# Nanobody mutations against a Streptomyces anti-sigma factor

The target is an anti-sigma factor from an unclassified Streptomyces, possibly a single domain of it.

Target sequence: MDVLGGLTAAPPKTVIHVEDVEPHEVAPGILRRKLPVTAYARGWLIGFAAGTEWPETDEHPTEERYFVISGEVIDGGERHGPESHVVFAPGSEHRPRTETGARMPGISMLSA

Starting nanobody binder, numbered sequentially along the chain: EVQLVESGGGLVQAGGSLRLSCAASGFTFEILLTTWYRQAPGKEREWVAAILDNGATNYADSVKGRFTISRDNSKNTVYLQMNSLKPEDTAVYYCNVNSDGPFSGVNLYWGQGTQVTVSS

Backbone model:
Amino acid sequence: MDVLGGLTAAPPKTVIHVEDVEPHEVAPGILRRKLPVTAYARGWLIGFAAGTEWPETDEHPTEERYFVISGEVIDGGERHGPESHVVFAPGSEHRPRTETGARMPGISMLSA
Amino acid sequence: EVQLVESGGGLVQAGGSLRLSCAASGFTFEILLTTWYRQAPGKEREWVAAILDNGATNYADSVKGRFTISRDNSKNTVYLQMNSLKPEDTAVYYCNVNSDGPFSGVNLYWGQGTQVTVSS
């Protein structure tokens, strides 16, 4: 039984406009917005300034997904432009960077 | 250093009660979800109860009405009150925590478990 499927206290719908969410600089030139959390997932939006790279290997203990909505992310030696949908299995890792800048909303699952 | 410490397990007669604690320390980032799991010998680990950072809770059907999960934010501790215990509740109970991470993801932590034994 999936523990996440039955949280009855959560509202049926949550809507936010991402520009109303305060960004936090998580590394030089890399901004993160915390988007709504449910029992299933933590939402986020990452913005990379041009010429930036995440400073360490980023590990994924749970499934993670992102979409690229603008710019290009270089990840695992591959280039992901707009409308790319990228899925990472639990136990995966990466170290993303960009030459152009990039904006990518995503989710991280709360169970493995 | 992040630590999760379960306590409160023990031996109890059927119909009795126990309160388990999961004390969290060393977390730099927000805790998003705390879940209790249990595993009996020879069985797969099963989900028991969960509490989200906004206070929402849920329970497995097998424990609903008997178990209550709660949180004390001042002590950074999550509790599982277990009432009307049955021999079938015998297991090692594990605390699982998801927290925010420094970048895109989340972090996942497990406690080492506390034994609950319910005698008939």

All structures and binding effects here are computed predictions, not measurements.

## Round 1

In the starting binder, our baseline, CDR3 residue Asp100 forms salt bridges with target Arg32 and Arg42, while Ser104 hydrogen-bonds to target Asp58 and Glu64. Would Asp100→Trp/Ser104→Trp hold the target more firmly?

No, far less firmly, by prediction, and no reliable binding pose emerges. Two bulky rings probably cannot replace these small polar groups.

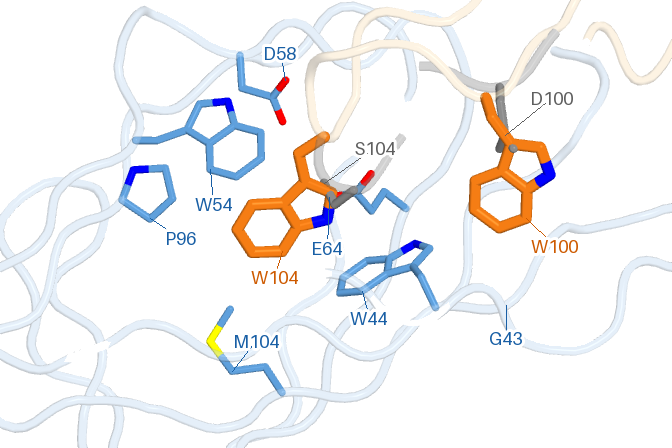
Asp100→Trp/Ser104→Trp near target Trp44, Asp58 and Glu64, with old side chains gray, new ones orange and target residues blue. Throughout, dashed lines are the polar contacts of just the one model drawn; only those that persist from model to model count as bonds in the text.

## Round 2

Binder Thr35 (CDR1) grazes target Val3, and Asn58 (CDR2) meets target Gly6 and Leu7. In CDR3, Phe103 lies against target Ile46 and Trp54, and Val106 against target Arg42 and Leu110. Which way does Thr35→Ile/Asn58→Gly/Phe103→Leu/Val106→Tyr move binding?

Downward, the prediction says. The binder's placement becomes uncertain, so contacts cannot single out a cause.

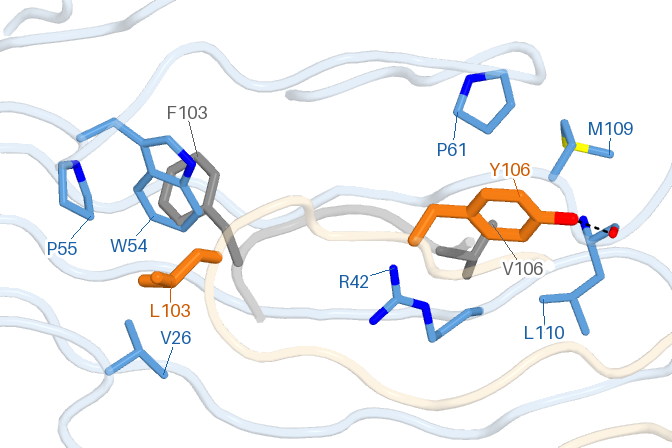
Phe103→Leu/Val106→Tyr near target Arg42, Trp54 and Leu110.

## Round 3

Binder Leu52 in CDR2 rests on target Leu7 and Thr38, while Thr35 hardly reaches the target. Is Thr35→Ile/Leu52→Ser beneficial, detrimental or neutral?

Strongly detrimental in the model, with no dependable pose. A small polar serine may leave the surface under leucine uncovered.

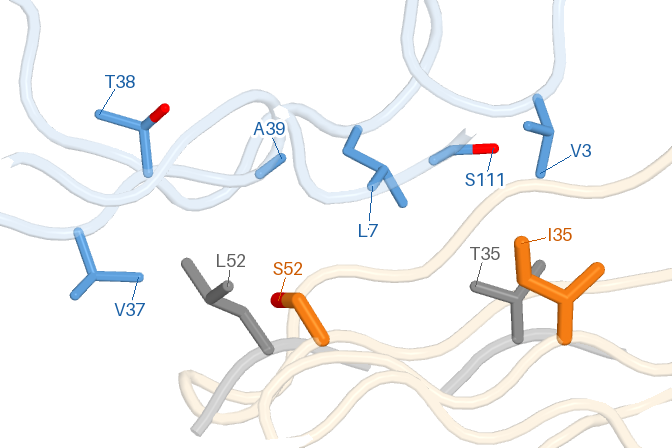
Thr35→Ile/Leu52→Ser near target Val3, Leu7 and Thr38.

## Round 4

Binder Asn58 touches target Gly6 and Leu7, and Phe103 sits among target Ile46, Phe48, Trp54 and Pro96. Would Asn58→Met/Phe103→Gln lose grip?

Yes, the predicted grip loosens and the pose is unresolved. Glutamine's polar amide plausibly suits those hydrophobic neighbors poorly.

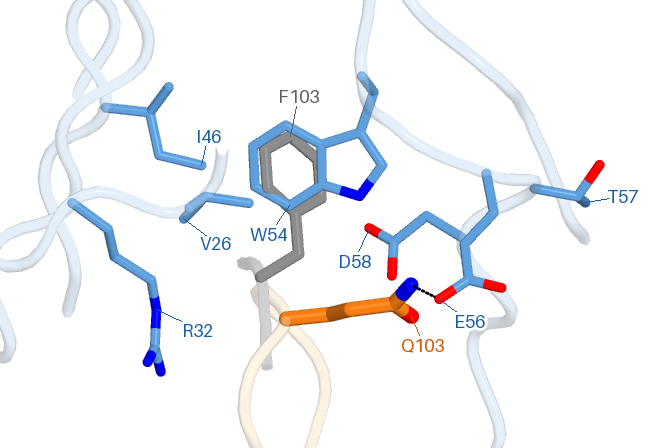
Phe103→Gln near target Val26, Ile46 and Trp54.

## Round 5

Binder Leu33 (CDR1) contacts target Leu110, Asn58 target Leu7, Ser104 target Asp58 and Glu64, and Leu108 (CDR3) target Pro61. Could Leu33→His/Asn58→Asp/Ser104→Gly/Leu108→Phe weaken the interaction?

Yes, it is predicted to, and no pose is trustworthy. Glycine removes a hydrogen-bonding hydroxyl, though any of the mutations could contribute.

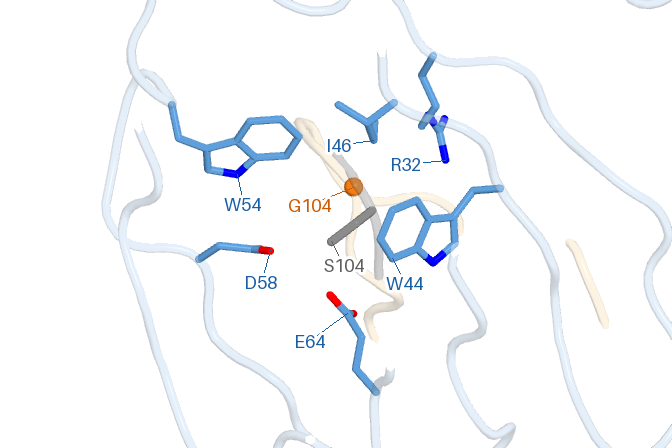
Ser104→Gly near target Trp44, Asp58 and Glu64.

## Round 6

Binder Leu32 (CDR1) leans on target Val37 and Arg42, and Thr35 skims target Val3. Binder Phe103 and Ser104 meet target Trp54 and Trp44, respectively. Would Leu32→Asp/Thr35→Arg/Phe103→Tyr/Ser104→Leu hold on more firmly?

No, the modelled hold is much weaker, without a settled pose. As in rounds 1 and 5, losing the hydroxyl at binder position 104 is one suspect.

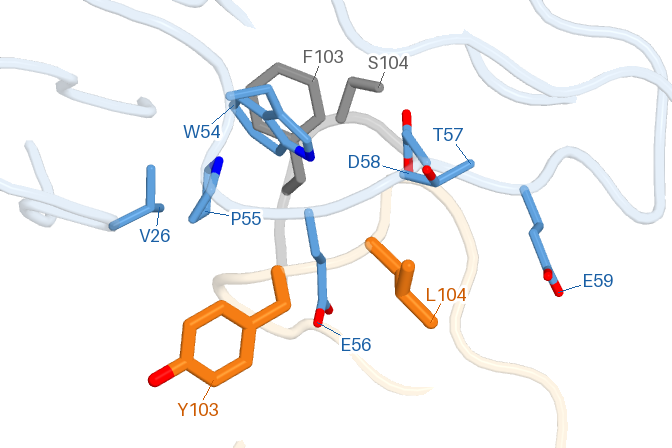
Phe103→Tyr/Ser104→Leu near target Val26, Trp54 and Asp58.

## Round 7

Binder Leu52 and Asn58 flank target Leu7, Val106 covers target Arg42, Ser108 and Leu110, and Leu108 meets target Pro61. In which direction does Leu52→Tyr/Asn58→Val/Val106→Gly/Leu108→Glu shift binding?

Computed binding falls sharply, and no convincing complex forms. Glycine and glutamate both give up hydrophobic surface in CDR3, which may be part of the cost.

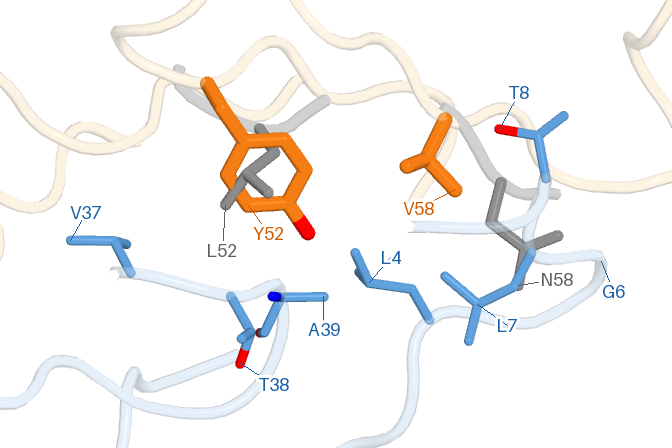
Leu52→Tyr/Asn58→Val near target Gly6, Leu7 and Thr38.

## Round 8

Binder Leu32, Leu33 and Leu52 touch target Val37, Leu110 and Thr38, respectively, and Asp100 pairs with target Arg32 and Arg42. Is Leu32→Val/Leu33→Ile/Leu52→Pro/Asp100→Asn helpful, harmful or neutral?

Very harmful, by prediction, leaving the pose in doubt. Neutral asparagine cannot form salt bridges, and proline may distort CDR2.

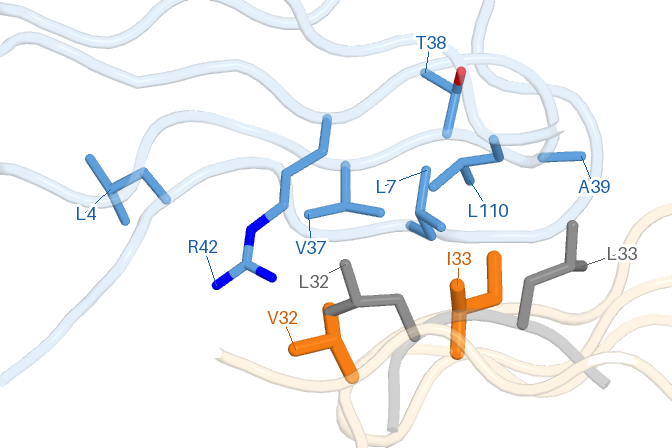
Leu32→Val/Leu33→Ile near target Val37, Arg42 and Leu110.

## Round 9

In the binder's CDR3, Asn98 lies against target Leu110, and Pro102 brushes target Val26 and Trp54. Would Asn98→Gln/Pro102→Ser loosen the grip?

Yes, a looser grip is expected. With no credible pose to inspect, the reason stays open.

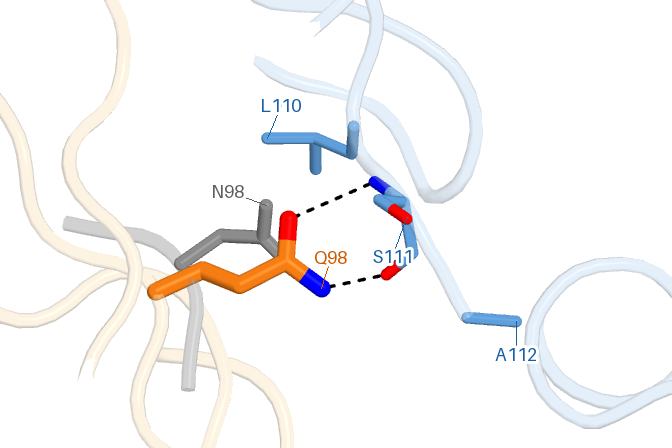
Asn98→Gln near target Leu110, Ser111 and Ala112.

## Round 10

Binder Leu33 rests against target Leu110, while Asn107 in CDR3 only just reaches target Pro61. Could Leu33→Ile/Asn107→Thr weaken the interaction?

Yes, greatly, according to the model, which finds no secure pose. Isoleucine's different branching may fit poorly, but neither here nor in round 8 is it tested alone.

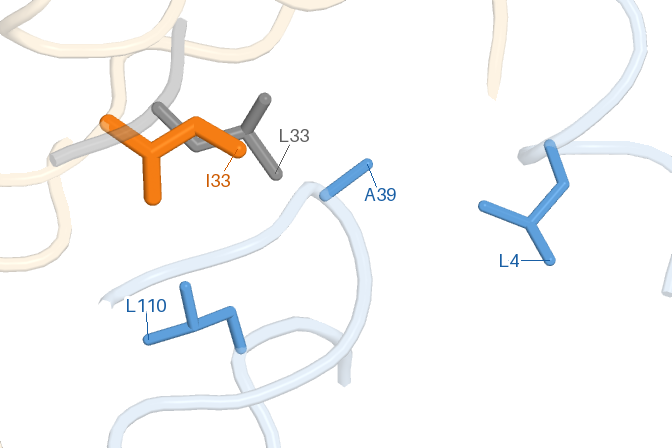
Leu33→Ile near target Leu4, Ala39 and Leu110.

## Round 11

Binder Thr57 in CDR2 grazes target Leu7 and Thr8. Binder Ser104 lies on target Trp44 and hydrogen-bonds to target Asp58 and Glu64. Would Thr57→Tyr/Ser104→Thr hold the target more firmly?

Yes, the predicted hold is firmer, and this becomes the baseline. Tyr57 lies along target Leu7, Thr8 and Ala9, pairing backbones with Thr8. Thr104 gives up the bond to target Asp58, but keeps target Glu64 and adds packing against target Ile46. Threonine probably suits this mixed site by offering both a hydroxyl and a methyl, although the two mutations share the credit.

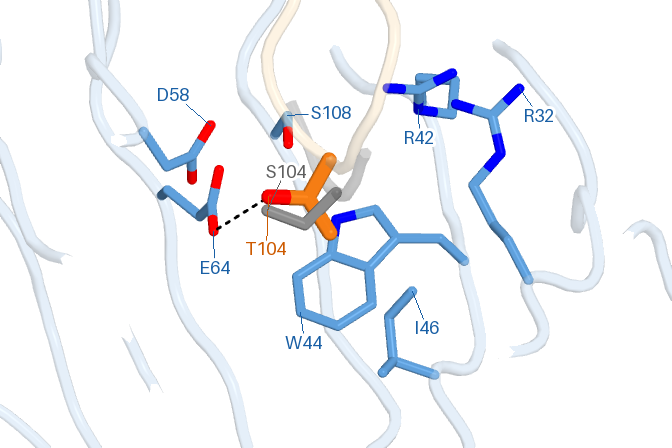
Ser104→Thr near target Trp44, Ile46 and Glu64.

## Round 12

Binder Asn58 now has no steady contact, and Asn98 packs against target Leu110 and bonds to its backbone. Binder Pro102 skims target Val26 and Trp54, while Gly105's backbone bonds to target Arg42. Which way does Asn58→Gln/Asn98→Val/Pro102→Arg/Gly105→Thr move binding?

Upward, in the prediction, and all four carry forward into the baseline. Arg102 hydrogen-bonds to the backbone of target Val26, Thr105 meets target His60, Val98 stays on target Leu110, and Gln58 grazes target Tyr40. The added CDR3 contacts may outweigh the loss of binder Asp100's salt bridge to target Arg32.

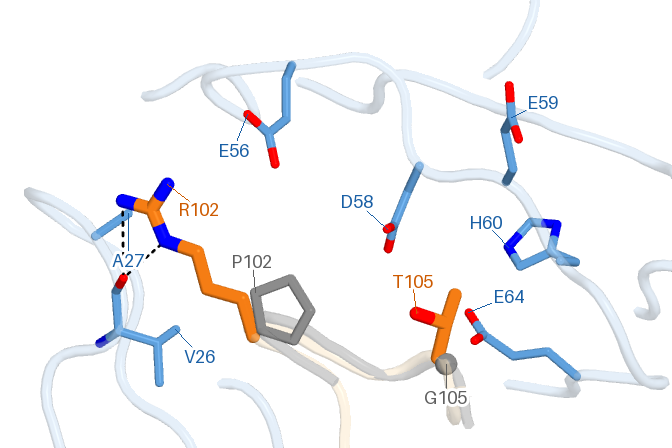
Pro102→Arg/Gly105→Thr near target Val26, Asp58 and His60.

## Round 13

Binder Leu32 contacts target Val37 and Arg42, and Leu33 target Ala39 and Leu110. Binder Asp100 pairs with target Lys34 and Arg42, while Phe103 covers target Val26, Ala27 and Trp54. Is Leu32→Met/Leu33→Ser/Asp100→Gly/Phe103→Asp beneficial, detrimental or neutral?

Severely detrimental, as computed, with no reliable pose. Removing a charge from a basic patch while adding one to a hydrophobic patch probably hurts both.

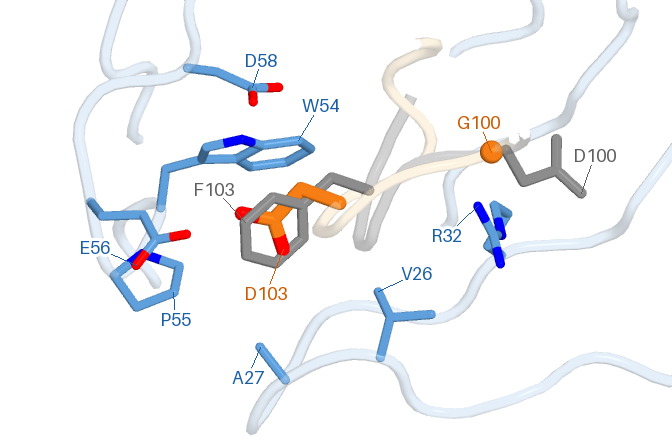
Asp100→Gly/Phe103→Asp laid onto the baseline's pose, near target Val26, Arg32 and Trp54.

## Round 14

Binder Ala56 in CDR2 touches target Ala10, and Phe103 spreads over target Val26, Ala27, Trp54, Pro55 and Glu56. Would Ala56→Val/Phe103→Ile lose grip?

No, the modelled grip tightens, giving a new baseline. Ile103 stays on target Val26, Trp54 and Pro55 and reaches target Ile30. Val56 remains on target Ala10, while binder Gly55 and Tyr57 gain backbone bonds to target Thr8 and Ala10, respectively. Better hydrophobic fit and longer backbone pairing could both contribute.

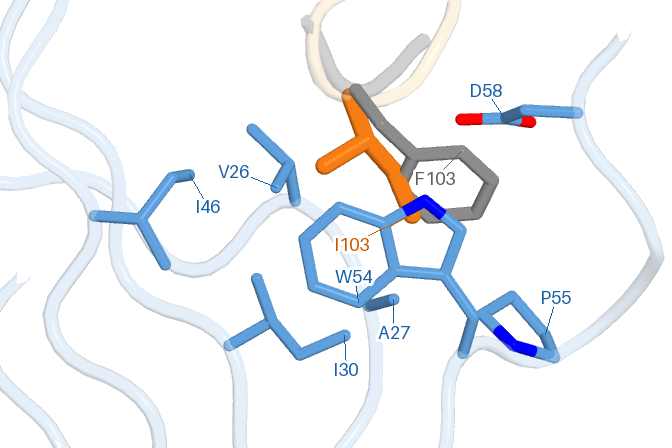
Phe103→Ile near target Val26, Ile30 and Trp54.

## Round 15

Binder Ile103 nestles against target Val26, Ile30 and Trp54, and Leu108 against target Pro61 and Thr62. Could Ile103→Phe/Leu108→Arg weaken the interaction?

Yes, a large weakening is predicted. Phe103 gains target Ala27 and Glu56 but loses Ile30. Arg108 leaves its predecessor's partners for target Ser111 and the backbone of Leu110, and binder Val106 loses target Arg42. The new hydrogen bond apparently does not repay the lost packing.

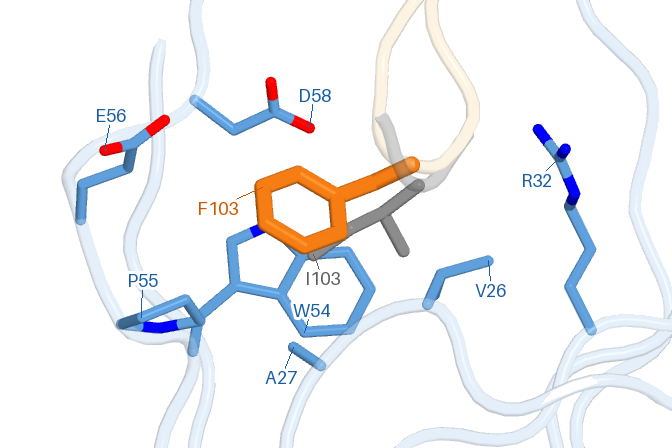
Ile103→Phe near target Val26, Ala27 and Trp54.

## Round 16

Binder Tyr57 runs along target Leu7 to Ala9, with backbone bonds to target Thr8 and Ala10. Binder Val106 packs against target Arg42 and Leu110. Would Tyr57→Thr/Val106→Thr hold on more firmly?

No, much less firmly in the model. Thr57 retains only the backbone bond to target Thr8, and binder Gly55 loses its own. Thr106 trades its packing for a hydrogen bond to target Arg42. Both sites seem to prefer more nonpolar surface.

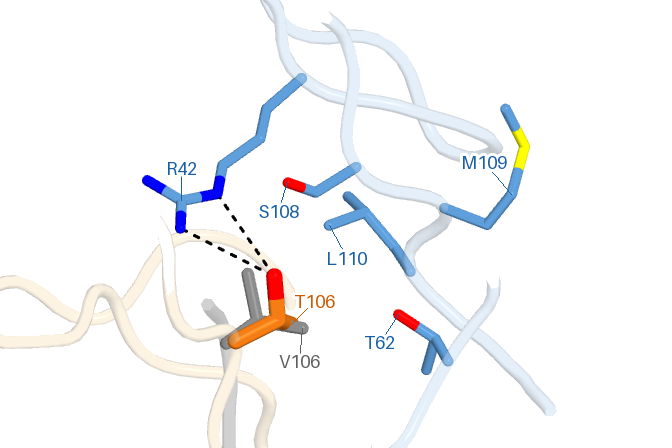
Val106→Thr near target Arg42, Ser108 and Leu110.

## Round 17

Binder Leu32 and Asn54 (CDR2) scarcely touch target Arg42 and Gly6, respectively. Binder Arg102 bonds to the backbone of target Val26 and rests on Pro55, while Ile103 reaches target Ile30. In which direction does Leu32→Thr/Asn54→Asp/Arg102→Ser/Ile103→Val shift binding?

Steeply downward, by prediction. Thr32 and Asp54 remain marginal, Ser102 bonds to target Asp58 instead, and Val103 loses target Ile30. Binder Val106 also loses its packing, so the shorter side chains may unsettle CDR3.

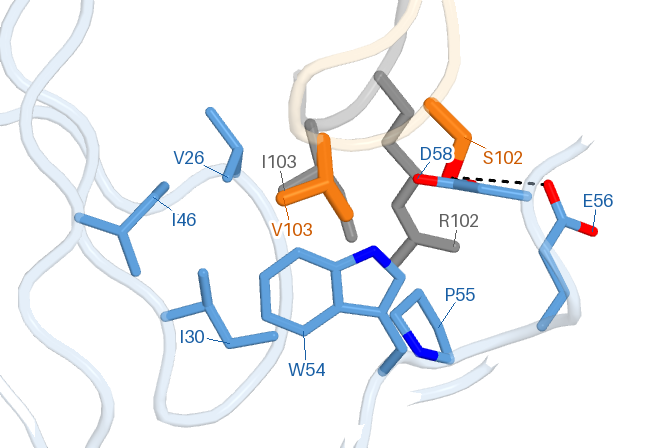
Arg102→Ser/Ile103→Val near target Val26, Ile30 and Asp58.

## Round 18

Binder Tyr57 lines the target from Leu7 to Ala10, and Ile103 contacts target Val26, Ile30 and Trp54. Does Tyr57→Thr/Ile103→Phe help, harm or change nothing?

It harms predicted binding. Thr57 only grazes target Thr8 and Ala9, CDR2's backbone pairing is lost, and binder Gln58 leaves target Tyr40. Phe103 again misses target Ile30. Together with round 16, this suggests that tyrosine helps hold CDR2 in place.

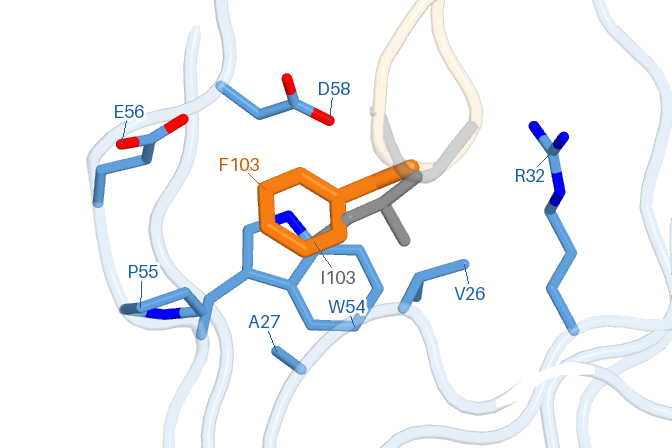
Ile103→Phe near target Val26, Trp54 and Pro55.

## Round 19

Binder Val56 touches target Ala10. Binder Thr104 packs against target Trp44 and Ile46, hydrogen-bonds to target Glu64, and bonds through its backbone to target Arg42 and Ser108. Would Val56→Leu/Thr104→Ser lose grip?

Yes, the computed grip loosens greatly. Leu56 adds target Thr8 and Pro11, but Ser104 exchanges all of threonine's contacts for a backbone bond to target Arg32. Binder Ile103 and Val106 lose contacts too. Threonine's methyl may help seat the loop, though an effect of Leu56 cannot be excluded.

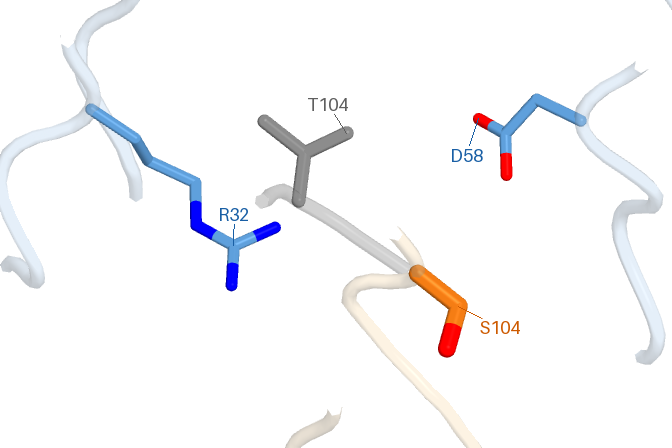
Thr104→Ser near target Arg32 and Asp58, with the baseline binder laid onto the new pose.

## What does this target want from a binder?

The best design comes from round 14 and carries Ala56→Val/Thr57→Tyr/Asn58→Gln/Asn98→Val/Pro102→Arg/Phe103→Ile/Ser104→Thr/Gly105→Thr. It is predicted to bind far better than the start, with a confidently modelled interface.

Final sequence: EVQLVESGGGLVQAGGSLRLSCAASGFTFEILLTTWYRQAPGKEREWVAAILDNGVYQYADSVKGRFTISRDNSKNTVYLQMNSLKPEDTAVYYCNVVSDGRITTVNLYWGQGTQVTVSS

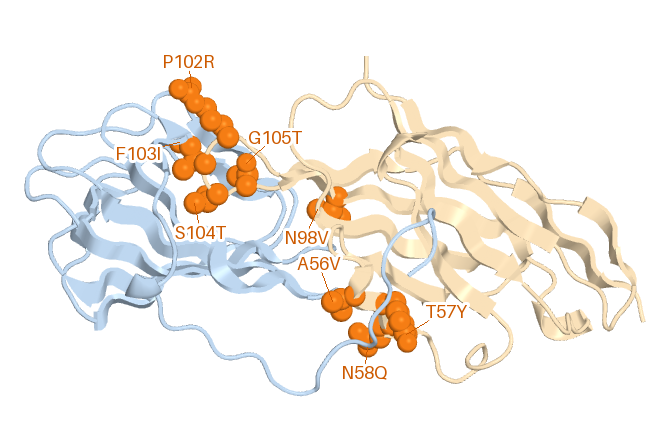
The final complex, with the target pale blue, the binder pale orange and side chains that differ from the start as orange spheres.

Mutations always came in groups, so preferences at single positions are inferences. In the binder's CDR3, the predictions favor an acid at 100 facing target Arg32 and Arg42, and a long hydrogen-bond donor at 102 reaching the backbone of target Val26. They favor isoleucine at binder position 103 against target Val26, Ile30 and Trp54, and threonine at 104 between target Trp44, Ile46 and Glu64. Binder Thr105 rests on target Asp58, while nonpolar Val98, Val106 and Leu108 cover target Leu110, Arg42 and Pro61.

In the binder's CDR2, the predictions favor Gly55, Val56 and an aromatic Tyr57 running along target Leu7 to Ala10, supported by Leu52 on target Val37 and Thr38 and by Gln58 on target Tyr40. In CDR1, binder Glu30 pairs with target Lys34, and Leu33 adds hydrophobic cover on target Ala39 and Leu110.

On the binder, the predictions argue against removing the charge at 100, placing polar residues at 103, or using anything bulkier or smaller than threonine at 104. They also disfavor shrinking Tyr57 and trading the packing at 106 or 108 for a hydrogen bond.